# Editing a nanobody against translation initiation factor IF-1

The target is translation initiation factor IF-1 from *Candidatus* Carsonella.

Target sequence: MKNNNTFEMEGIVINTMPNATFKIKLENGILINAFISGKIRKNFIKIMIGDKVKILMSDYDLTKGKIIHRI

Starting nanobody, numbered sequentially along the chain: QLQLVESGGGLVQPGGSLRLSCEASGFTVSSSLMAWYRQAPGKQRELVAFIGRAGSAKYADSVKGRFTISRDNAKNTVYLQMNSLRPEDTAIYYCAKLSRISSGPAFAYWGKGTPVTVSS

Predicted starting complex, target first:
């Protein structure tokens, strides 16, 4: 898969899921699943319900995102 | 030059259906992140649905189960099938190519919109 276009979106964590995966509500109620980045994990940052997060997404596959920052 | 031309809007009764079309030129829809937005009178433009390059789609909660975004790559066209329409779906609907967004459609290429009115 050629990954030359990514974009960032912001959202609110509304639920937690197994394996450090989170359900995120974007603007207007769009839901995606996101996993934490290795940087988040390495720095022991806890992602909790209600957190505002920045998500990196590929314009290729919208089924998953990566949490890159807690805002 | 990039262009997006929406069509298919109109007046429809609650419970009815409409299919919106967005014909693109100057770029290939299958290689792009495409979206439908809408703007109701007195409100901000809001994201309704988007479809990624691999064909996966996501929907706002208010339309999930009723609206379907799709595309026809041979016609370079994106569609929004709107079923079970409600008065709150009344808005101008815009097709967009999304290039880079962190919040909202700052770098979107927009069509001029197609109005949809749902009323009895």
């Amino acid at each position: 898969m050629k990954n030359n276009n990514t974009f960032e979106m912001e959202g609110i964590v509304i639920n937690t899921m197994p394996n450090a995966t989170f359900k995120i509500k974007l603007e207007n109620g769009i839901l995606i699943n996101a996993f934490i980045s290795g940087k988040i994990r390495k720095n022991f940052i806890k992602i909790m319900i209600g957190d505002k997060v920045k998500i990196l997404m590929s314009d290729y596959d919208l089924t998953k995102g990566k949490i890159i920052h807690r805002i | 030059q990039l262009q997006l031309v929406e069509s298919g809007g109109g007046l429809v009764q609650p419970g009815g259906s409409l299919r919106l079309s967005c014909e693109a030129s100057g770029f290939t829809v299958s290689s792009s992140l495409m979206a439908w937005y809408r703007q109701a009178p007195g409100k901000q433009r809001e994201l309704v649905a988007f479809i990624g390059r691999a064909g996966s789609a996501k929907y706002a909660d208010s339309v999930k189960g009723r609206f379907t975004i799709s595309r026809d790559n041979a016609k370079n066209t994106v569609y929004l099938q709107m079923n079970s329409l409600r008065p709150e779906d009344t808005a101008i609907y815009y097709c967009a190519k999304l290039s880079r967004i962190s919040s909202g459609p700052a770098f979107a290429y927009w069509g001029k919109g197609t109005p949809v009115t749902v009323s009895s």

All structures and outcomes here are computational predictions, not measurements.

## Trial 1: A54V

A54V, in the binder's CDR2 loop, is predicted to compromise binding. Neither version settles convincingly on the target, so contacts cannot explain the loss. The starting design remains the parent, the best design so far and the base for the next edit.

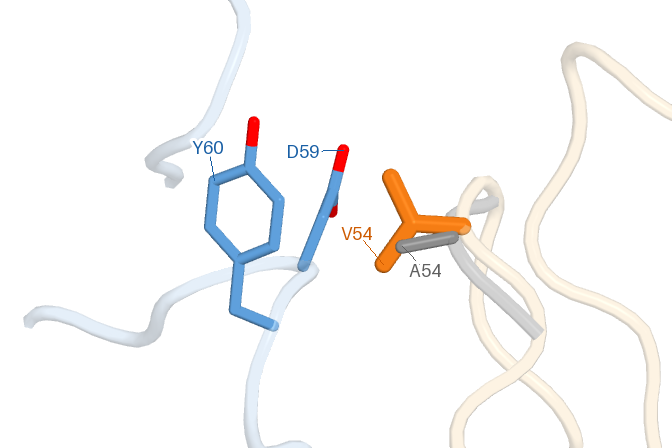
A54V near target Asp59 and Tyr60, with the old binder laid onto the new pose, the old side chain gray, the new one orange and target residues blue. The close-ups each come from a single predicted structure, whose polar contacts are dashed; the text goes by what most predictions agree on, which may be fewer bonds.

## Trial 2: F50Y+S56G

Versus the parent, F50Y+S56G is predicted to bind worse. The pair adds a hydroxyl to one CDR2 side chain and removes another side chain entirely. With no reliable placement before or after, the loss has no clear structural cause.

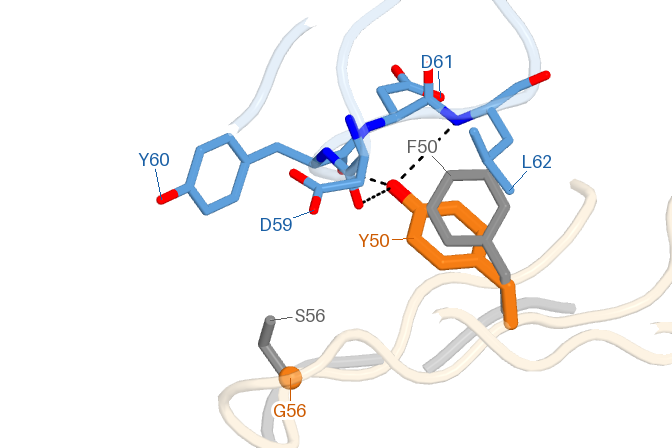
F50Y+S56G near target Asp59 to Leu62, with the old binder laid onto the new pose.

## Trial 3: F50Y

With F50Y alone, the modelled interaction loses strength against the parent. The binder's placement is still uncertain, but the only difference is a hydroxyl, suggesting that position 50 prefers a nonpolar ring.

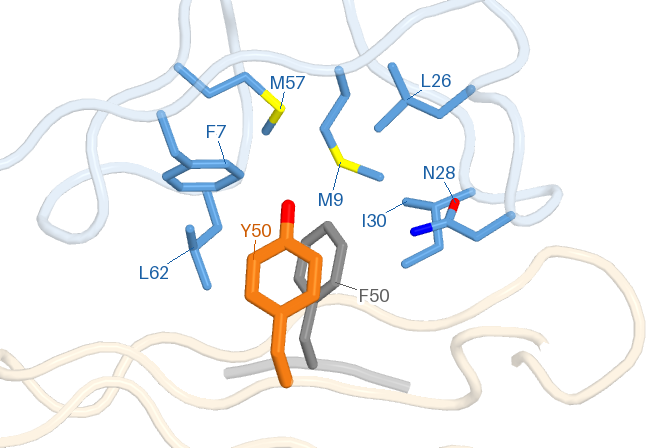
F50Y among target residues including Phe7, Met9, Ile30 and Leu62.

## Trial 4: A54G

Modelling suggests that with A54G the binder gains affinity. The complex now takes a well-defined shape, in which binder Gly54 makes a backbone-to-backbone hydrogen bond with target Tyr60. Glycine allows backbone angles that strain most residues, which may let CDR2 turn to meet this target loop. A54G is carried forward.

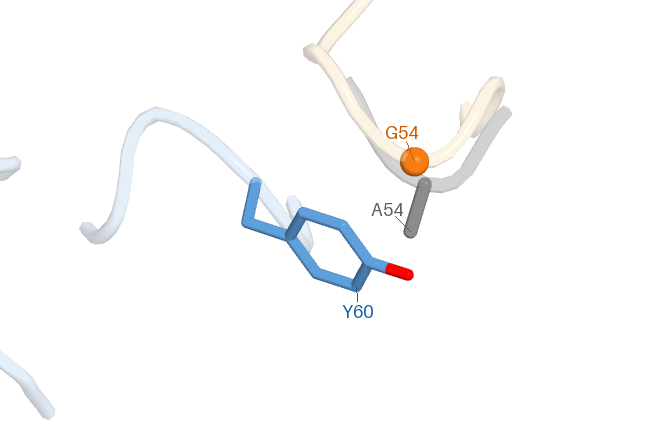
A54G beside target Tyr60.

## Trial 5: G104R

Carrying G104R, the binder forms a far weaker predicted interaction than the parent. Gly104, in CDR3, has no consistent contact with the target, yet arginine there leaves the whole placement uncertain. The effect may be indirect, acting through the shape of this version of the loop.

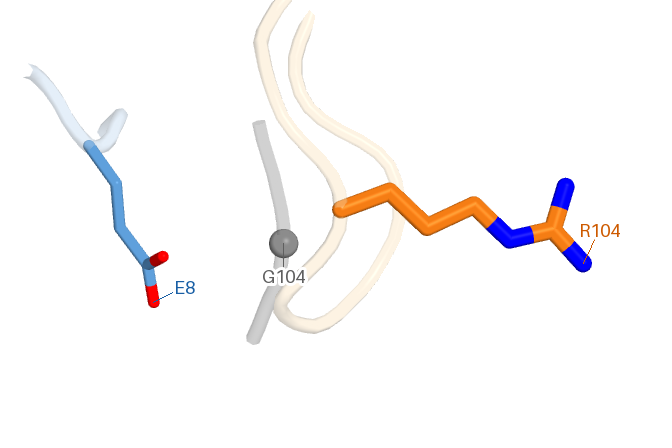
G104R laid onto the parent's pose, near target Glu8.

## Trial 6: G54Y

With G54Y, recognition of the target is expected to deteriorate sharply. The parent's Gly54 bonds to the backbone of target Tyr60, whereas the variant has no dependable binding mode. Tyrosine may be a poor fit for the turn that presents this bond.

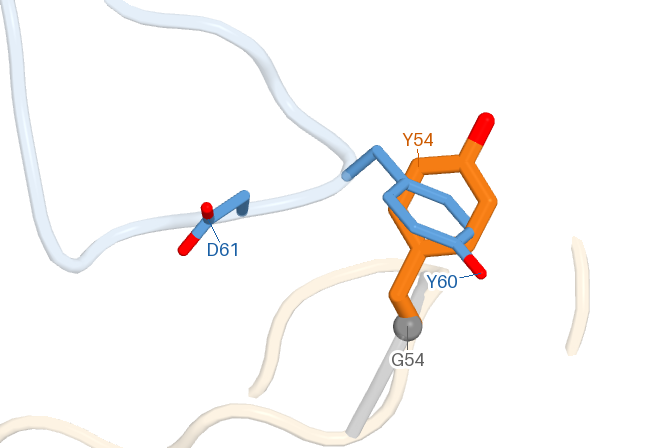
G54Y laid onto the parent's pose, near target Tyr60 and Asp61.

## Trial 7: L33Y+F50M

In the predictions, L33Y+F50M appears to compromise binding severely. The parent's Leu33, in CDR1, rests against target Phe7, Asp59 and Leu62, while its Phe50 meets target Phe7, Met9, Ile30 and Leu62. The variant no longer docks reliably. A bulky polar ring and a flexible methionine may fit this largely hydrophobic patch poorly, though their effects cannot be separated.

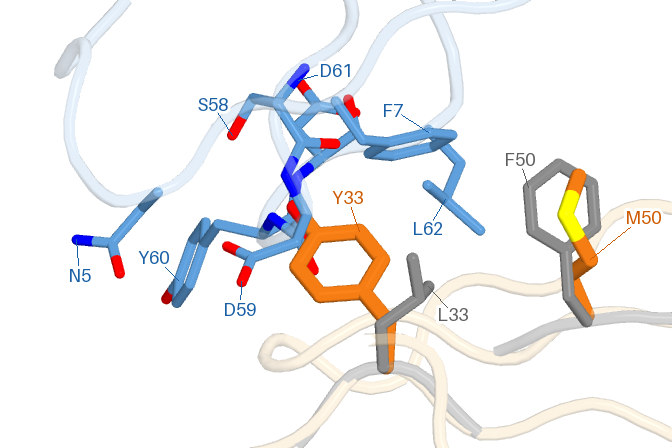
L33Y+F50M laid onto the parent's pose, near target Phe7, Asp59 and Leu62.

## Trial 8: G52L+G54F

Compared with the parent, G52L+G54F is predicted to bind far worse. Binder Gly52 grazes target Asp59, Tyr60 and Leu62, and Gly54 holds the backbone bond to Tyr60. With large hydrophobic residues at both positions, the defined complex is lost, perhaps through crowding or a distorted CDR2 turn.

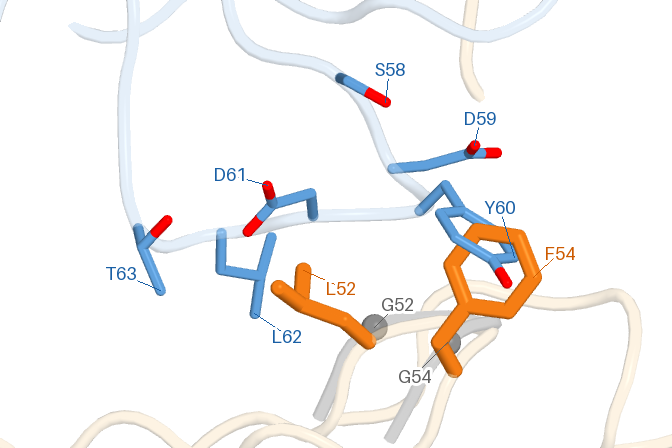
G52L+G54F laid onto the parent's pose, along target Ser58 to Thr63.

## Trial 9: L98R

The computed interaction of the L98R variant gains strength over the parent. Leu98, in CDR3, makes no lasting contact. Arg98 reaches the target, lying against Asn4, hydrogen-bonding to the backbones of Asn4 and Thr6, and forming a salt bridge with Asp59. Its long, positively charged side chain seems well suited to a site offering both backbone carbonyls and a carboxylate. L98R is kept.

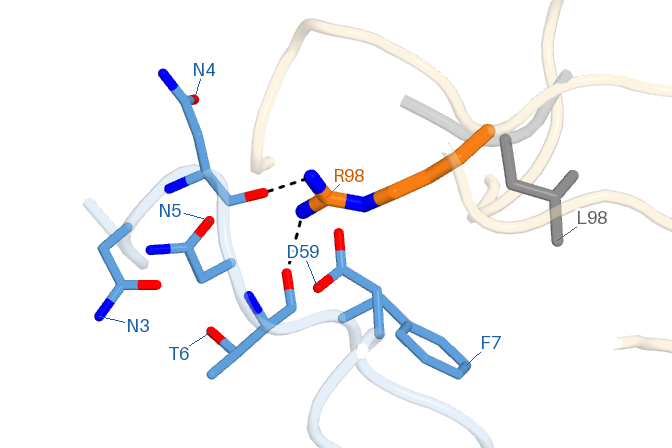
L98R with target Asn3 to Phe7 and Asp59.

## Trial 10: K58S

Modelling suggests that K58S costs the binder much of its affinity. Lys58, in CDR2, lies across target Ile30 and Leu62 and hydrogen-bonds to the backbone of target Leu31. Lysine offers a long hydrocarbon stem with a polar tip. Serine is probably too short for either job, and the variant cannot be placed with confidence.

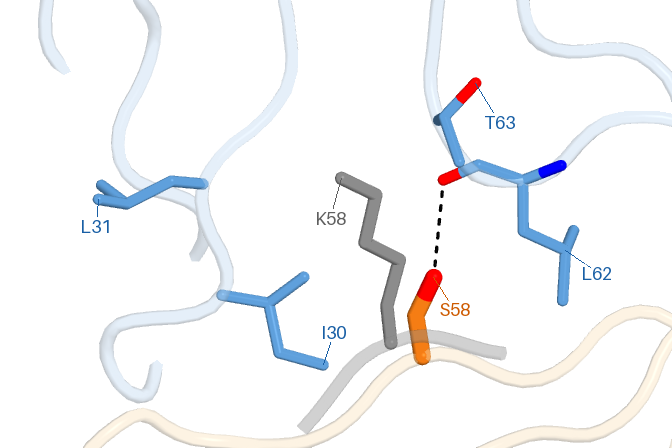
K58S with target Ile30, Leu31, Leu62 and Thr63.

## Trial 11: S102A+P105L

Carrying S102A+P105L, the binder forms a stronger predicted interaction than the parent. In CDR3, Ser102 touches target Lys2 and hydrogen-bonds to its backbone, and Ala102 gives both up. Pro105 has no regular partner, but Leu105 settles onto target Phe7 and Met9, a natural match for a hydrophobic side chain.

Elsewhere, binder Arg100 gains contact with target Asn4 and a salt bridge to Asp59, and binder Ser103 pairs backbones with target Glu8. Binder Leu33, Leu47 and Phe50 lose links to target Leu62, Asn28 and Met9, respectively. The trade seems to favor CDR3, although neither edit is tested alone. Both are carried forward.

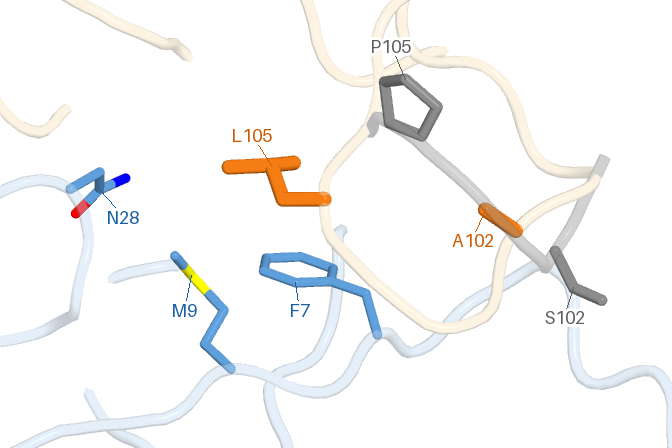
S102A+P105L with target Phe7, Met9 and Asn28, the old binder laid onto the new pose.

## Trial 12: G54I

With G54I, predicted recognition deteriorates steeply. Binder Ile54 keeps the backbone bond to target Tyr60 and adds packing against Tyr60 and Asp61, while binder Arg53 and Ser56 gain hydrogen bonds to the same target loop. These added contacts do not explain the loss. One possibility is that a beta-branched residue strains the turn.

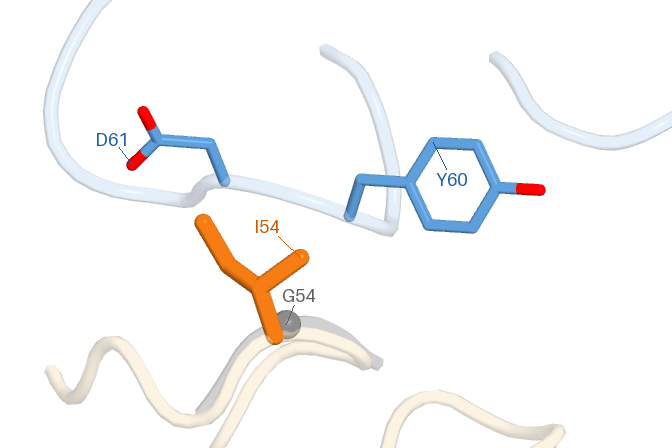
G54I beside target Tyr60 and Asp61.

## Trial 13: G104R

On the current parent, G104R is predicted to boost binding. Like the glycine it replaces, binder Arg104 only brushes target Phe7 and Glu8, so its own contacts offer no explanation. The gains appear in the framework: binder Leu47 meets target Glu27, and binder Leu47 and Asp61 both form backbone hydrogen bonds with target Asn28.

The same edit fares far worse in trial 5, so its effect evidently depends on the intervening CDR3 edits. This time G104R is kept.

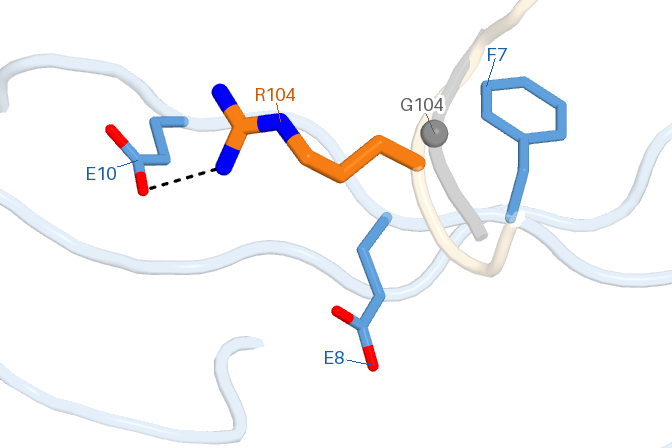
G104R with target Phe7, Glu8 and Glu10.

## Trial 14: G54N

Versus the parent, G54N is predicted to bind about equally well. Binder Asn54 retains the backbone bond to target Tyr60 and leans on Tyr60 and Asp61, and binder Arg53 adds its own backbone bond to Tyr60. Isoleucine makes these contacts too, so the difference may lie in backbone geometry: asparagine adopts glycine-like turn angles unusually well. The parent keeps Gly54.

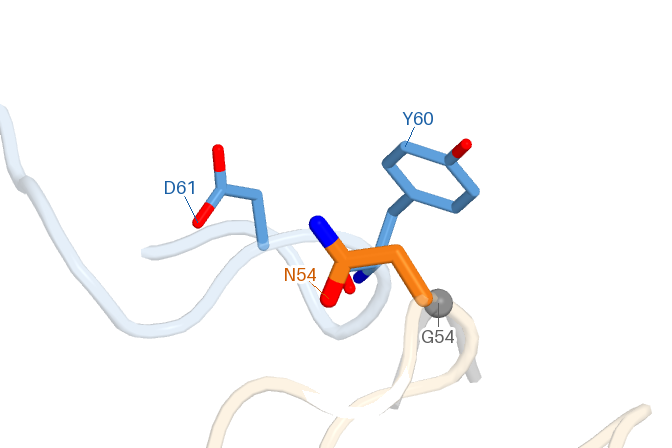
G54N beside target Tyr60 and Asp61.

## Trial 15: A57M

The modelled interaction of the A57M variant loses strength against the parent. Ala57, in CDR2, lightly touches target Leu62, while Met57 finds no steady partner. Binder Leu33 and Ser56 pick up contacts with target Leu62 and Asp61, respectively, but the framework links to target Glu27 and Asn28 disappear, which may outweigh those gains.

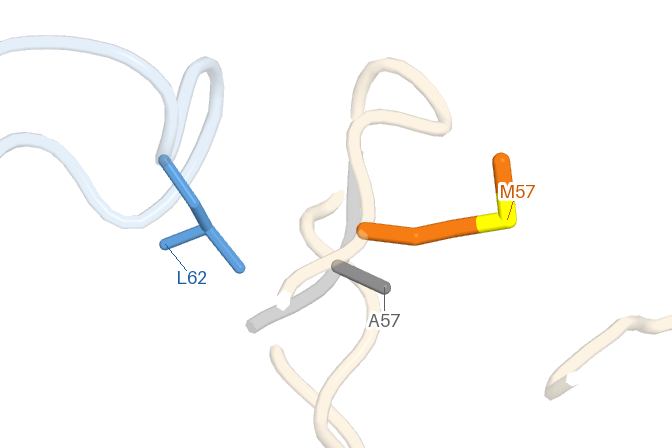
A57M beside target Leu62.

## Trial 16: R98W

Modelling points to a large loss of affinity with R98W. Binder Arg98 bonds to the backbones of target Asn4 and Thr6, rests on Phe7 and pairs with Asp59. Tryptophan lacks the charge and most of the hydrogen-bond donors, which probably explains why the variant finds no clear binding mode.

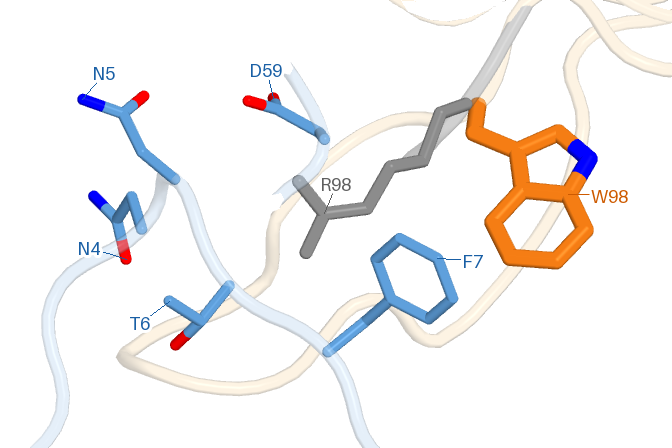
R98W laid onto the parent's pose, near target Asn4 to Phe7 and Asp59.

## Trial 17: G52L+G55V

Carrying G52L+G55V, the binder is predicted to hold the target far more weakly than the parent does. Both CDR2 glycines only skim the target loop around Tyr60, yet replacing them leaves the docking uncertain. They may matter for the space or flexibility they provide, though neither is changed alone.

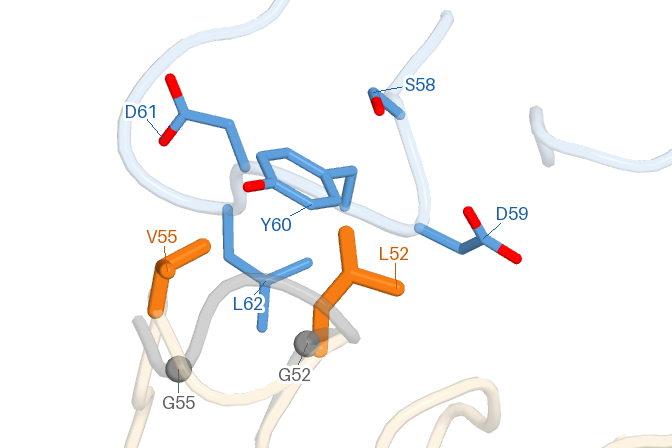
G52L+G55V laid onto the parent's pose, along target Ser58 to Leu62.

## Trial 18: R53M+S56K

With R53M+S56K, recognition is expected to deteriorate greatly. Binder Met53 preserves arginine's backbone bond to target Asp59 and its packing against Asp59 and Tyr60, but loses the salt bridge. Binder Lys56 touches target Thr63 in place of serine's hydrogen bond to the Leu62 backbone.

The framework also loses its contact with target Glu27 and its hydrogen bonds to Asn28. New packing by binder Leu33, Leu47 and Arg98 apparently cannot make up for the missing polar interactions.

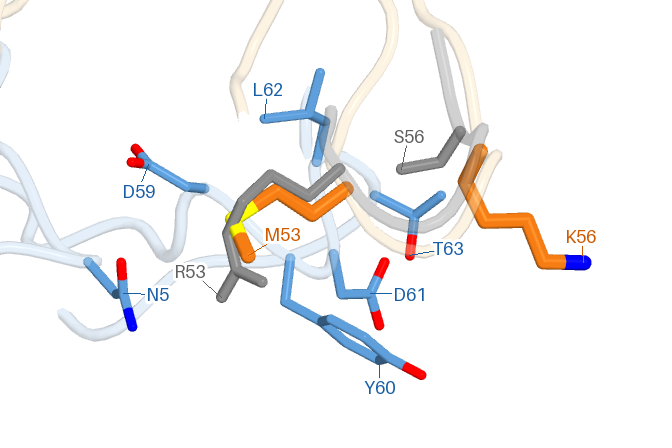
R53M+S56K with target Asn5 and Asp59 to Thr63.

## Trial 19: R100D+L105W

R100D+L105W is predicted to compromise binding heavily. Binder Arg100 hydrogen-bonds to target Asn5 and the Asn4 backbone and forms a salt bridge with Asp59. Asp100 merely grazes target Lys2 to Asn4, and its charge may be unwelcome near Asp59.

Binder Trp105 keeps leucine's contacts with target Phe7, Glu8 and Met9 and also reaches Asn28. Meanwhile, binder Leu47 trades its Glu27 contact and Asn28 hydrogen bond for packing against Asn28, and binder Lys58 loses its bond to target Leu31. Either edit could contribute to the decline.

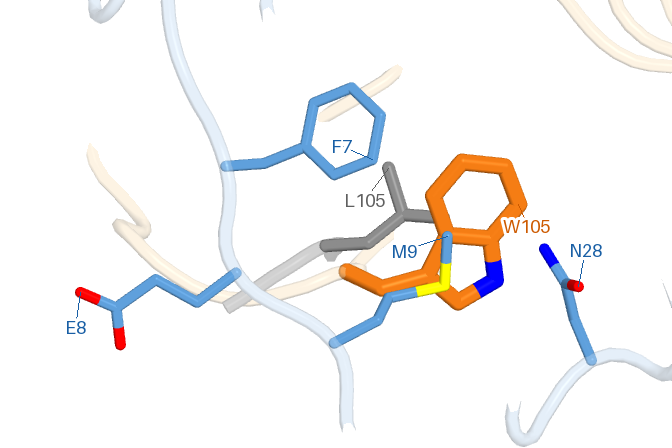
L105W with target Phe7, Glu8, Met9 and Asn28.

## The final design: A54G+L98R+S102A+G104R+P105L

The best design overall comes from trial 13 and is predicted to bind far better than the start, with a well-defined interface.

Final sequence: QLQLVESGGGLVQPGGSLRLSCEASGFTVSSSLMAWYRQAPGKQRELVAFIGRGGSAKYADSVKGRFTISRDNAKNTVYLQMNSLRPEDTAIYYCAKRSRIASRLAFAYWGKGTPVTVSS

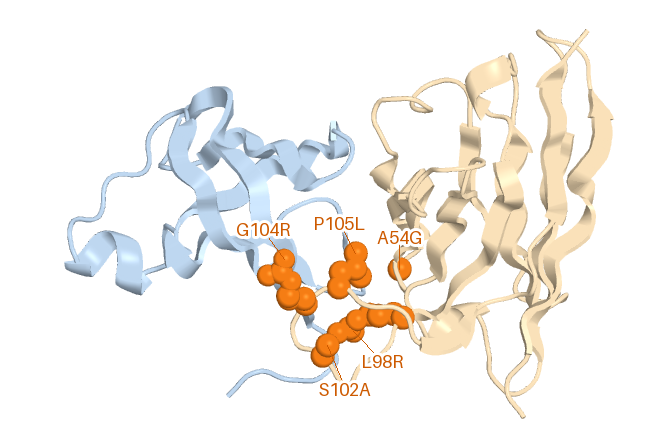
The whole final complex, with the target pale blue, the binder pale orange and side chains that differ from the start as orange spheres.

## What this target wants from a binder

The predictions favor positive charge around target Asp59. Binder Arg53, Arg98 and Arg100 all form salt bridges with it, and the latter two also hydrogen-bond to the target's N-terminal backbone. The evidence is clearest for Arg98, the only one changed alone.

They also favor hydrophobic cover for target Phe7, Met9, Ile30 and Leu62, supplied by binder Leu33, Leu47, Phe50 and Leu105. Binder position 58 suits lysine, which both lies on this patch and bonds to the target backbone. Hydrogen bonds from binder Ser56, Asp61 and Ser103 to the target backbone complete the interface.

In CDR2, the predictions prefer glycine at 54, tolerate asparagine there, and support keeping Gly52, Gly55 and a small residue at 57. They argue against beta-branched or aromatic residues at 54, tyrosine at 50, serine at 58 and hydrophobic residues at 98. Extra contacts alone do not ensure better predicted binding, and an edit such as G104R has to be judged in the loop that will carry it.